The target was thioredoxin from Campylobacterales.

Target sequence: MALMALTEENFEKTIADNEIVIIDFWATWCGPCKQYGPIFERIAENVTDITFAKINTDEQQQLAAQFQIRSIPTTVVMKDEIVVFQQEGVLFHEKLLDIAEKAQALDMDMVRETIAKQEAAAQQ

Starting minibinder: QDFDDESWARPSRRMRRIMRDYRLIQEAFRQKIREFLRRNGLPDDEDAVAEVMNGFSILDFLEDLLND

Predicted structure:
């Protein structure tokens, strides 16, 4: 199973070592998370070139706060240590698979160029 | 001074960079959508822009616009 638990201790190494990381922020008390978890896990089994990770928000409150998580479940997609997608709610199978495929195709040179242009414009 | 727990909870430098970069990406996306709507004579109010800014759309937008 290509699924891992992401914690404050392994977060920075995980995003450094893996080109694409898709993160499910969840908690045991969250009803919708029980619906989403199996969907997330099935996609993780089928898309083996992406690192799928889960963050238990009760155990990792600092990480949840740092990502400004307001509701769960929330899905975050990171590529090359850059957040390129964040959405609250359950992502059903077709939607999550499509997001994973689009993340794989994303040209990060263009993303980094976009960030640099916005940063320069904001400084004016 | 020594008991300022709020400073202890602040995000790391790397985390602040990560979240800043995402905000910049979102702003670039928002600006491109508004420009497209205006150029085509379509409503460009916040509701119209927000509807296009569905989270899934940002990945499509980045890929398609930057490649075309």
């Amino acid at each position: 199973m290509a699924l891992m638990a992401l914690t404050e201790e392994n977060f920075e190494k995980t995003i450094a070592d893996n080109e694409i990381v898709i993160i499910d922020f969840w908690a045991t008390w969250c009803g919708p998370c029980k619906q989403y978890g199996p969907i997330f896990e099935r996609i993780a089994e089928n898309v083996t070139d992406i690192t799928f990770a889960k963050i238990n928000t009760d155990e990792q409150q600092q990480l949840a706060a740092q990502f400004q998580i307001r509701s769960i479940p929330t899905t975050v997609v990171m590529k090359d240590e850059i957040v390129v997608f964040q959405q609250e709610g359950v992502l059903f199978h077709e939607k999550l698979l499509d997001i994973a495929e689009k993340a794989q195709a994303l040209d990060m040179d263009m993303v980094r160029e976009t960030i640099a242009k916005q940063e320069a414009a904001a400084q004016q | 001074q020594d008991f300022d727990d709020e400073s202890w909870a602040r995000p790391s430098r790397r985390m602040r960079r990560i979240m800043r970069d995402y905000r910049l990406i979102q702003e670039a996306f928002r600006q491109k959508i508004r420009e497209f709507l205006r150029r085509n004579g379509l409503p460009d109010d916040e509701d119209a822009v927000a509807e296009v800014m569905n989270g899934f759309s940002i990945l499509d937008f980045l890929e398609d616009l930057l490649n075309d």

All structures, and all verdicts on whether binding rose, fell or held steady, were computed rather than measured.

The first variant, p.Ile18Phe, changed a residue in the binder's first helix that rested against target Met78. It was predicted to bind more weakly than the starting design, which remained the incumbent. The ring kept Met78 and also reached target Phe11, Ile15 and Glu81, so it touched more surface but perhaps fitted the space less comfortably.

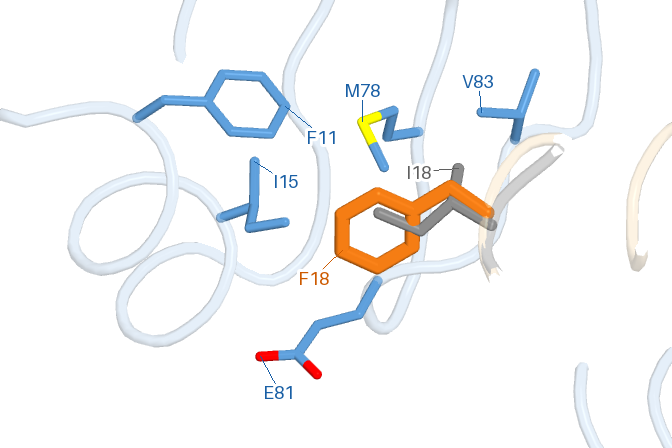
Binder p.Ile18Phe, old side chain gray and new orange, with target Phe11, Ile15, Met78 and Glu81 in blue. Only one of the repeated predictions is pictured each time, with dashes for its possible hydrogen bonds; only those that persist from model to model count as bonds in the text.

In the binder's third helix, p.Glu63Arg reversed a charge that only grazed target Lys102, Ala105 and Leu106. Predicted affinity held steady. Arginine merely brushed Lys102 and Leu106, probably too loosely for its charge to matter.

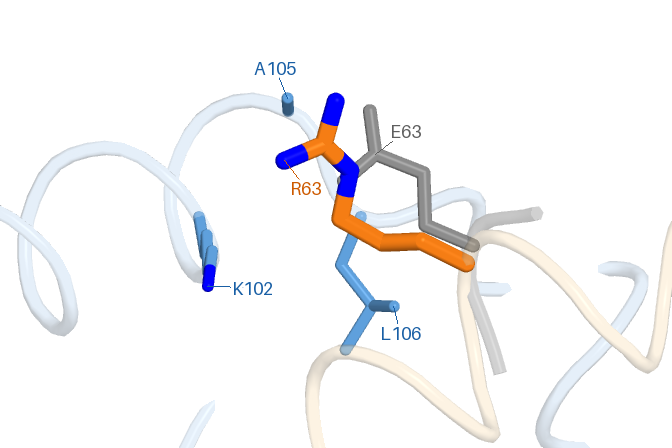
Binder p.Glu63Arg beside target Lys102, Ala105 and Leu106.

The mutation p.Asp21Gln neutralized a first-helix residue lying against target Ile115. The modelled interaction was essentially unchanged. Glutamine met the same isoleucine, suggesting that this contact did not need a negative charge.

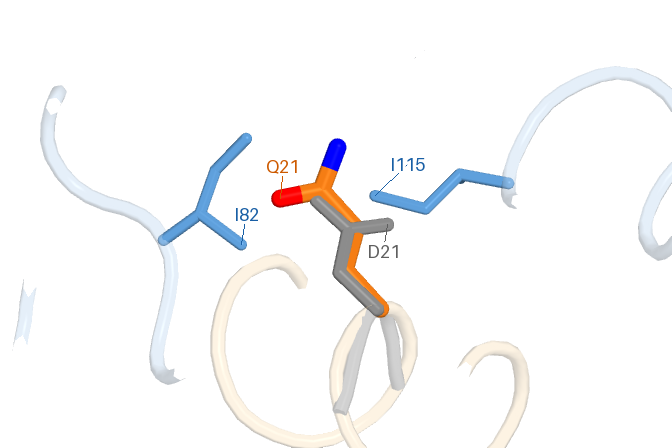
Binder p.Asp21Gln with target Ile82 and Ile115.

Near the binder's C-terminus, p.Asn67Asp altered a residue that skimmed target Asp107 and Met110. Binding was expected to stay about the same. The aspartate found no lasting partner, consistent with a peripheral position.

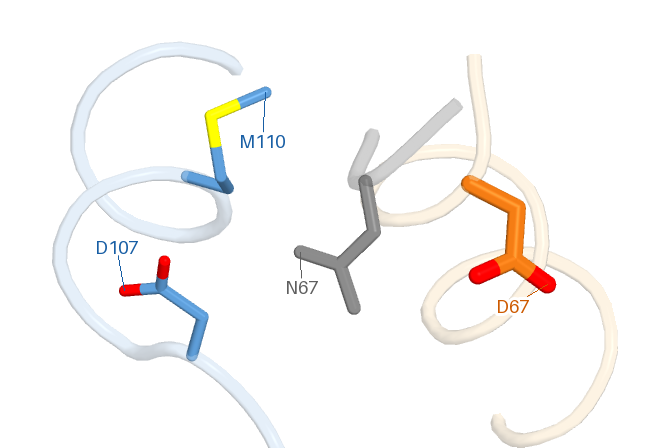
Binder p.Asn67Asp near target Asp107 and Met110.

Next came p.Asp21Asn/p.Tyr22His/p.Gly55Tyr. Binder Asp21 touched target Ile115, Tyr22 lay against target Val83 and Gln86 and hydrogen-bonded to the latter's backbone, and Gly55, in the second helix, had no stable target contact. Predicted affinity was little changed. Asparagine and histidine preserved the packing, the hydrogen bond disappeared, and Tyr55 stayed unengaged. A new salt bridge from binder Arg17 to target Glu81 may have offset the loss.

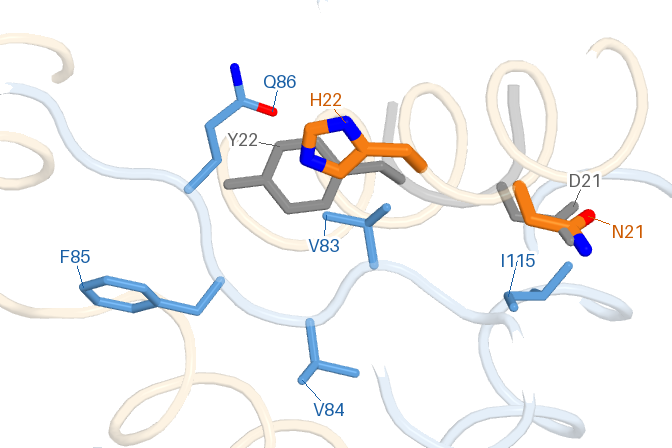
Binder p.Asp21Asn/p.Tyr22His with target Val83, Gln86 and Ile115.

The variant p.Asp2Met/p.Phe3Trp/p.Ile25Leu changed two loop residues without stable target contacts and a first-helix isoleucine touching target Ile115. It was predicted to bind more tightly and became the incumbent, carrying all three mutations forward. Leu25 spanned target Val111, Thr114 and Ile115, binder Leu62 also met Val111, and the loop residues remained unengaged in this model. Leucine branches farther from the backbone than isoleucine and may have suited this largely nonpolar helical face better, although its contribution was not isolated.

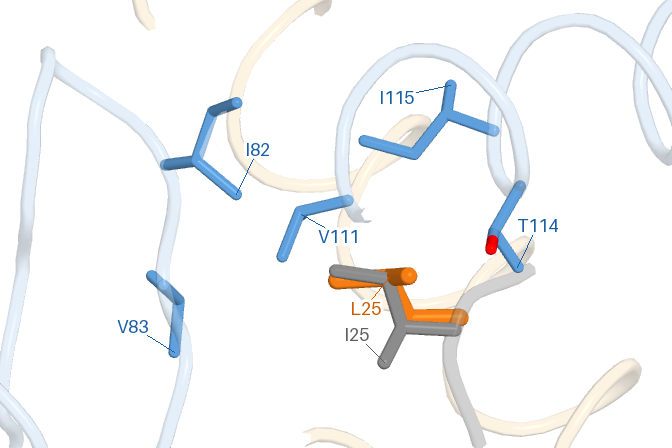
Binder p.Ile25Leu with target Val111, Thr114 and Ile115.

In p.Pro11Ala/p.Ile18Val/p.Leu25Phe, the outgoing loop proline touched target Gln66, the isoleucine target Met78, and the leucine target Val111, Thr114 and Ile115. Predicted affinity decreased. Ala11 only brushed the target, Val18 kept Met78, and Phe25 added target Val84. Binder Leu62 lost target Val84 and Val111, and binder Arg14 lost a hydrogen bond to the backbone of target Glu12. The ring may have crowded Leu62 aside, but any of the mutations could have contributed.

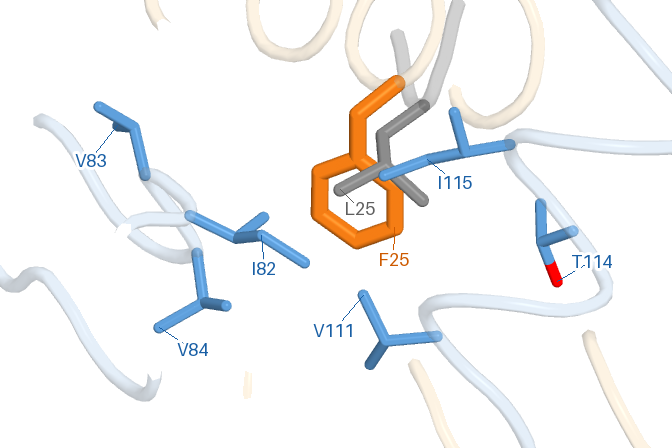
Binder p.Leu25Phe with target Val84, Val111, Thr114 and Ile115.

Three first-helix residues changed in p.Arg14Glu/p.Asp21Gly/p.Leu25Lys. Arg14 engaged target Glu12 and formed a salt bridge with target Glu81, while Asp21 and Leu25 shared the patch around target Ile115. The modelled interaction became far weaker, and the binder could not be placed reliably, leaving no contacts to interpret. Plausibly, glutamate repelled the target's acids, glycine destabilized the helix, and lysine forced a charge onto nonpolar surface.

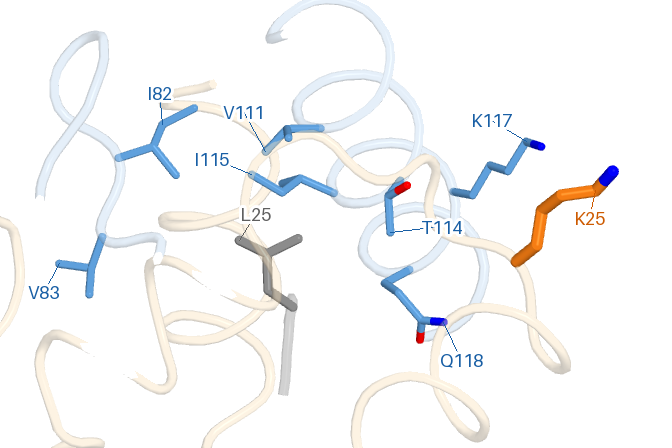
Binder p.Leu25Lys, overlaid on the incumbent's pose, near target Val111, Thr114 and Ile115.

The variant p.Ile18Thr/p.Leu24Asn/p.Leu59Phe involved both the first and third helices. Ile18 touched target Met78, Leu24 target Ile115, Gln118 and Glu119, and Leu59 target Val84, Phe85, Ile99 and Lys102. The combination was expected to reduce affinity. Thr18 traded Met78 for target Val83, Asn24 kept the same partners, and Phe59 added target Ala103 and Leu106. Binder Leu62 and Leu66 each lost some packing, so both added bulk and reduced hydrophobicity were possible causes.

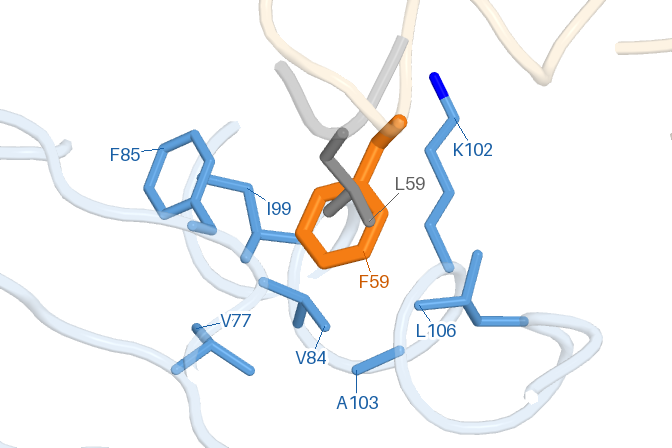
Binder p.Leu59Phe among target Val84, Phe85, Ile99, Lys102, Ala103 and Leu106.

With p.Arg10Glu/p.Leu25Val/p.Leu59Ala, a loop arginine grazing target Gln62 and Gln66 was replaced, along with the leucines on the target's Ile115 and Phe85 patches. Predicted affinity decreased sharply. Glu10 had no stable partner, Val25 retained only target Ile115, and Ala59 only target Ile99. Shortening both leucines probably left hydrophobic surface uncovered.

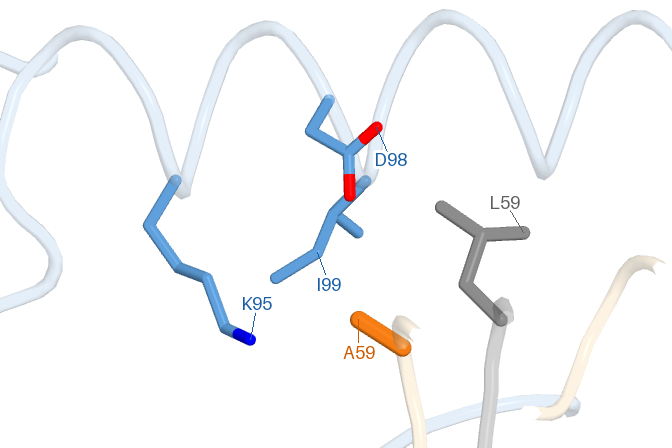
Binder p.Leu59Ala, with the old binder overlaid on the new pose, near target Lys95, Asp98 and Ile99.

Toward the end of the third helix, p.Leu66Gln replaced a leucine lying against target Leu106, Asp107 and Met110. The mutation was predicted to strengthen binding and joined the incumbent. Glutamine kept Leu106 and Asp107 and hydrogen-bonded to the latter's backbone, while binder Leu65 took over Met110. Loops often leave backbone groups available for pairing, which may explain why an amide suited this target loop.

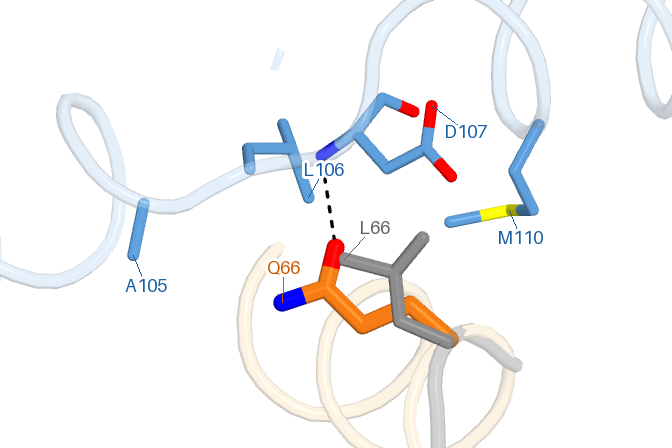
Binder p.Leu66Gln with target Leu106, Asp107 and Met110.

Back in the first helix, p.Glu27Gln removed a charge resting on target Gln118. Predicted binding stayed level with the new incumbent. The similarly sized glutamine kept that contact, which apparently did not depend on charge.

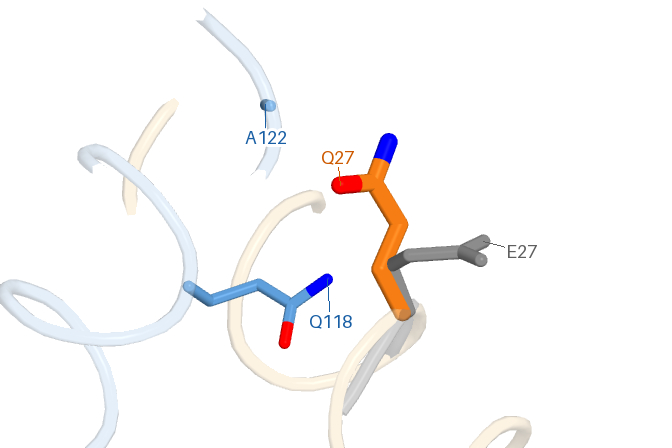
Binder p.Glu27Gln near target Gln118 and Ala122.

The mutation p.Asp21Glu lengthened the acidic side chain touching target Ile115. It made no appreciable difference to predicted affinity. Glutamate kept the contact, as glutamine and asparagine had, suggesting tolerance of both length and charge.

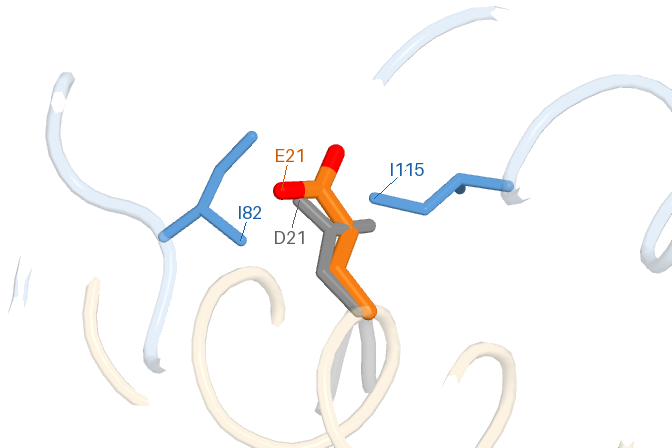
Binder p.Asp21Glu with target Ile82 and Ile115.

In p.Arg10Gly/p.Leu24Thr/p.Glu27Gln, the original arginine brushed target Gln66, the leucine touched target Ile115, Gln118 and Glu119, and the glutamate also met Gln118. The modelled interaction was about as strong as before. Gly10 grazed target Gln62, Thr24 lost only Glu119, and Gln27 kept its partner. These positions probably formed a forgiving rim.

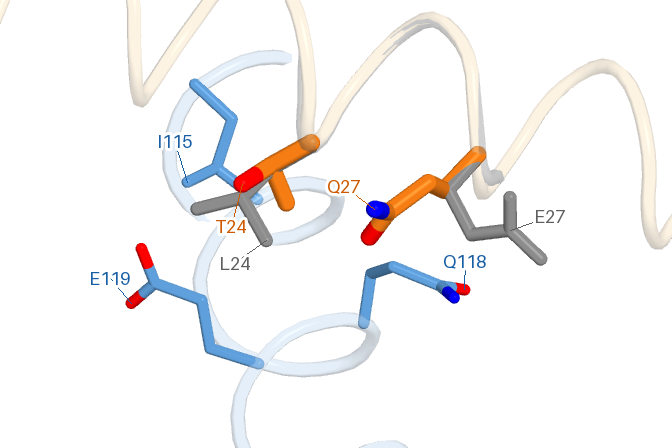
Binder p.Leu24Thr/p.Glu27Gln with target Ile115, Gln118 and Glu119.

Tested alone, p.Pro11Ala replaced the loop proline that leaned on target Gln66. Predicted affinity was preserved. Alanine maintained the contact, hinting that the earlier loss in a variant containing this mutation owed more to the changes at binder positions 18 and 25.

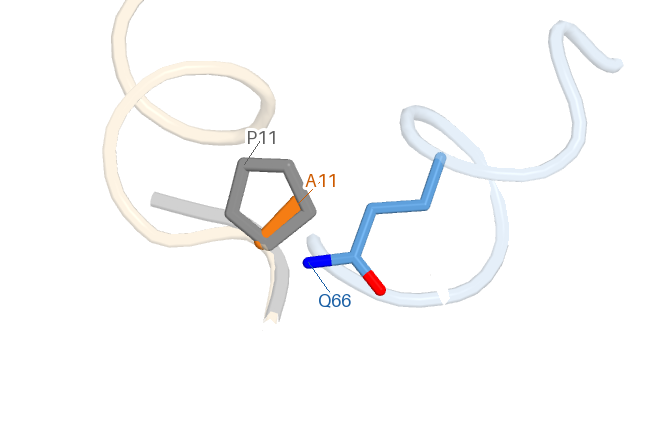
Binder p.Pro11Ala beside target Gln66.

The variant p.Tyr22Gln/p.Leu59Tyr/p.Glu63Gln followed. In the incumbent, Tyr22 touched target Val83, Leu59 touched target Phe85, Ile99 and Lys102, and Glu63 now formed a salt bridge with that lysine. The variant was predicted to bind much more weakly. Gln22 hydrogen-bonded to target Gln86 and Tyr59 to the backbone of target Ile99, but binder positions 60 and 63 both lost their salt bridges to Lys102. The new bonds probably could not repay the lost charge pairing and the burden of a bulky ring at position 59.

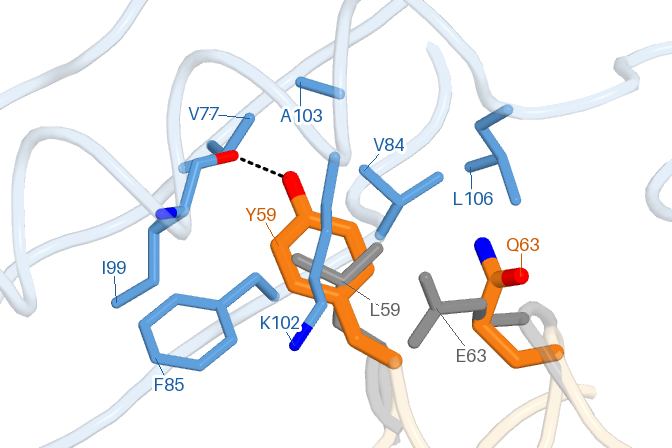
Binder p.Leu59Tyr/p.Glu63Gln with target Phe85, Ile99, Lys102 and Leu106.

On its own, p.Leu59Phe enlarged the side chain seated against target Phe85, Ile99 and Lys102. The modelled interaction got weaker. Phenylalanine added target Val84 and Ala103, but binder Ile58 shifted from Val84 to Phe85, and binder Leu62 lost target Val84 and Val111. The ring seemed to gain its contacts at its neighbors' expense.

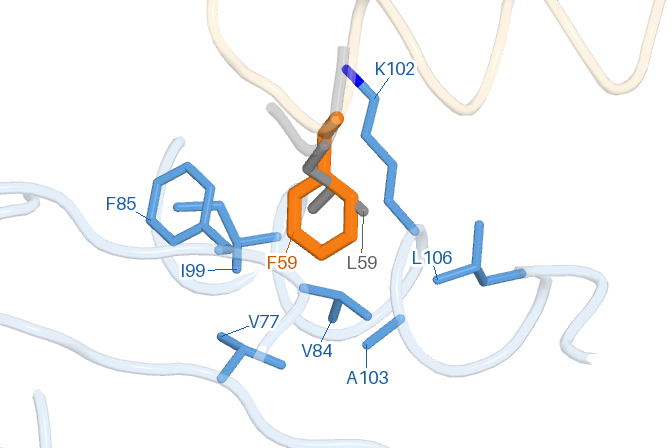
Binder p.Leu59Phe with target Val84, Phe85, Ile99, Lys102 and Ala103.

In the first helix, p.Arg20Trp/p.Asp21Ala/p.Ala28Gly replaced an arginine salt-bridged to target Glu119 and residues touching target Ile115 and Gln118, respectively. Together these were predicted to weaken binding. Trp20 offered Glu119 a hydrogen bond instead, Ala21 kept Ile115, and Gly28 scarcely reached Gln118. The lost charge pair or glycine's poor helix propensity may have been responsible.

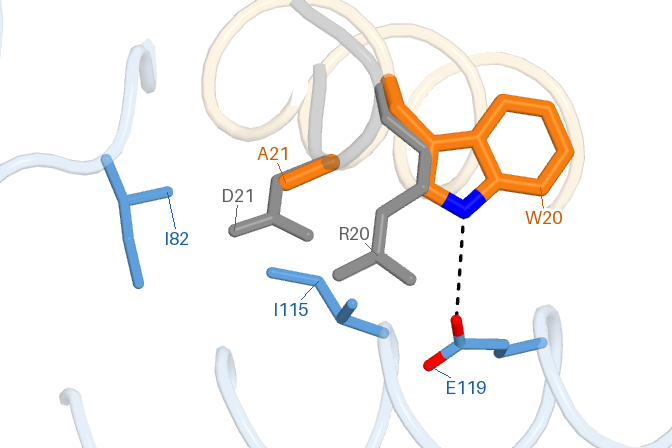
Binder p.Arg20Trp/p.Asp21Ala with target Ile82, Ile115 and Glu119.

The best design overall was p.Asp2Met/p.Phe3Trp/p.Ile25Leu/p.Leu66Gln, predicted to bind far more tightly than the start, with a confidently modelled interface.

Final sequence: QMWDDESWARPSRRMRRIMRDYRLLQEAFRQKIREFLRRNGLPDDEDAVAEVMNGFSILDFLEDLQND

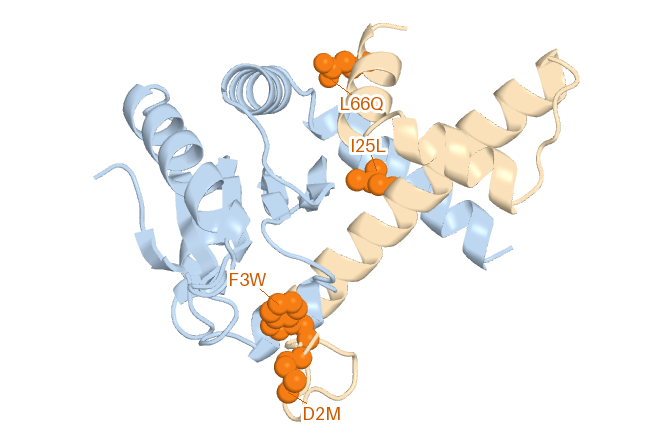
The final complex, with the target pale blue, the binder pale orange and the mutated side chains as orange spheres.

The predictions favored a hydrophobic core spread over two binder helices. In the first, Met15 and Met19 covered target Phe67, Ile18 met target Met78, Tyr22 met target Val83, and Leu25 lay across target Val111, Thr114 and Ile115. In the third, Ile58, Leu59 and Leu62 covered the region around target Val84, Phe85 and Ile99. Medium-sized aliphatic side chains fared best at positions 18, 25 and 59, although position 25 was only ever changed alongside others. In the final model, binder Trp3 also nestled against target Thr57, Gln61, Ala64 and Ile69, but it lacked stable contacts when introduced, so its role remained uncertain.

Around that core, the favored design matched polar groups: binder Arg14 with target Glu81, binder Arg20 with target Glu119, binder Asp60 and Glu63 with target Lys102, and binder Gln66 with the backbone of target Asp107. Of these, only the glutamine had its predicted benefit isolated, and position 63 accepted a charge reversal in the starting design. Binder positions 10, 11, 21, 24, 27 and 67 also allowed some substitution. The predictions argued against aromatic rings at 18 and 59 and, on the less direct evidence of combined mutations, against shrinking the core leucines, placing a ring or charge at 25, giving up the paired arginines, or putting glycine in the first helix.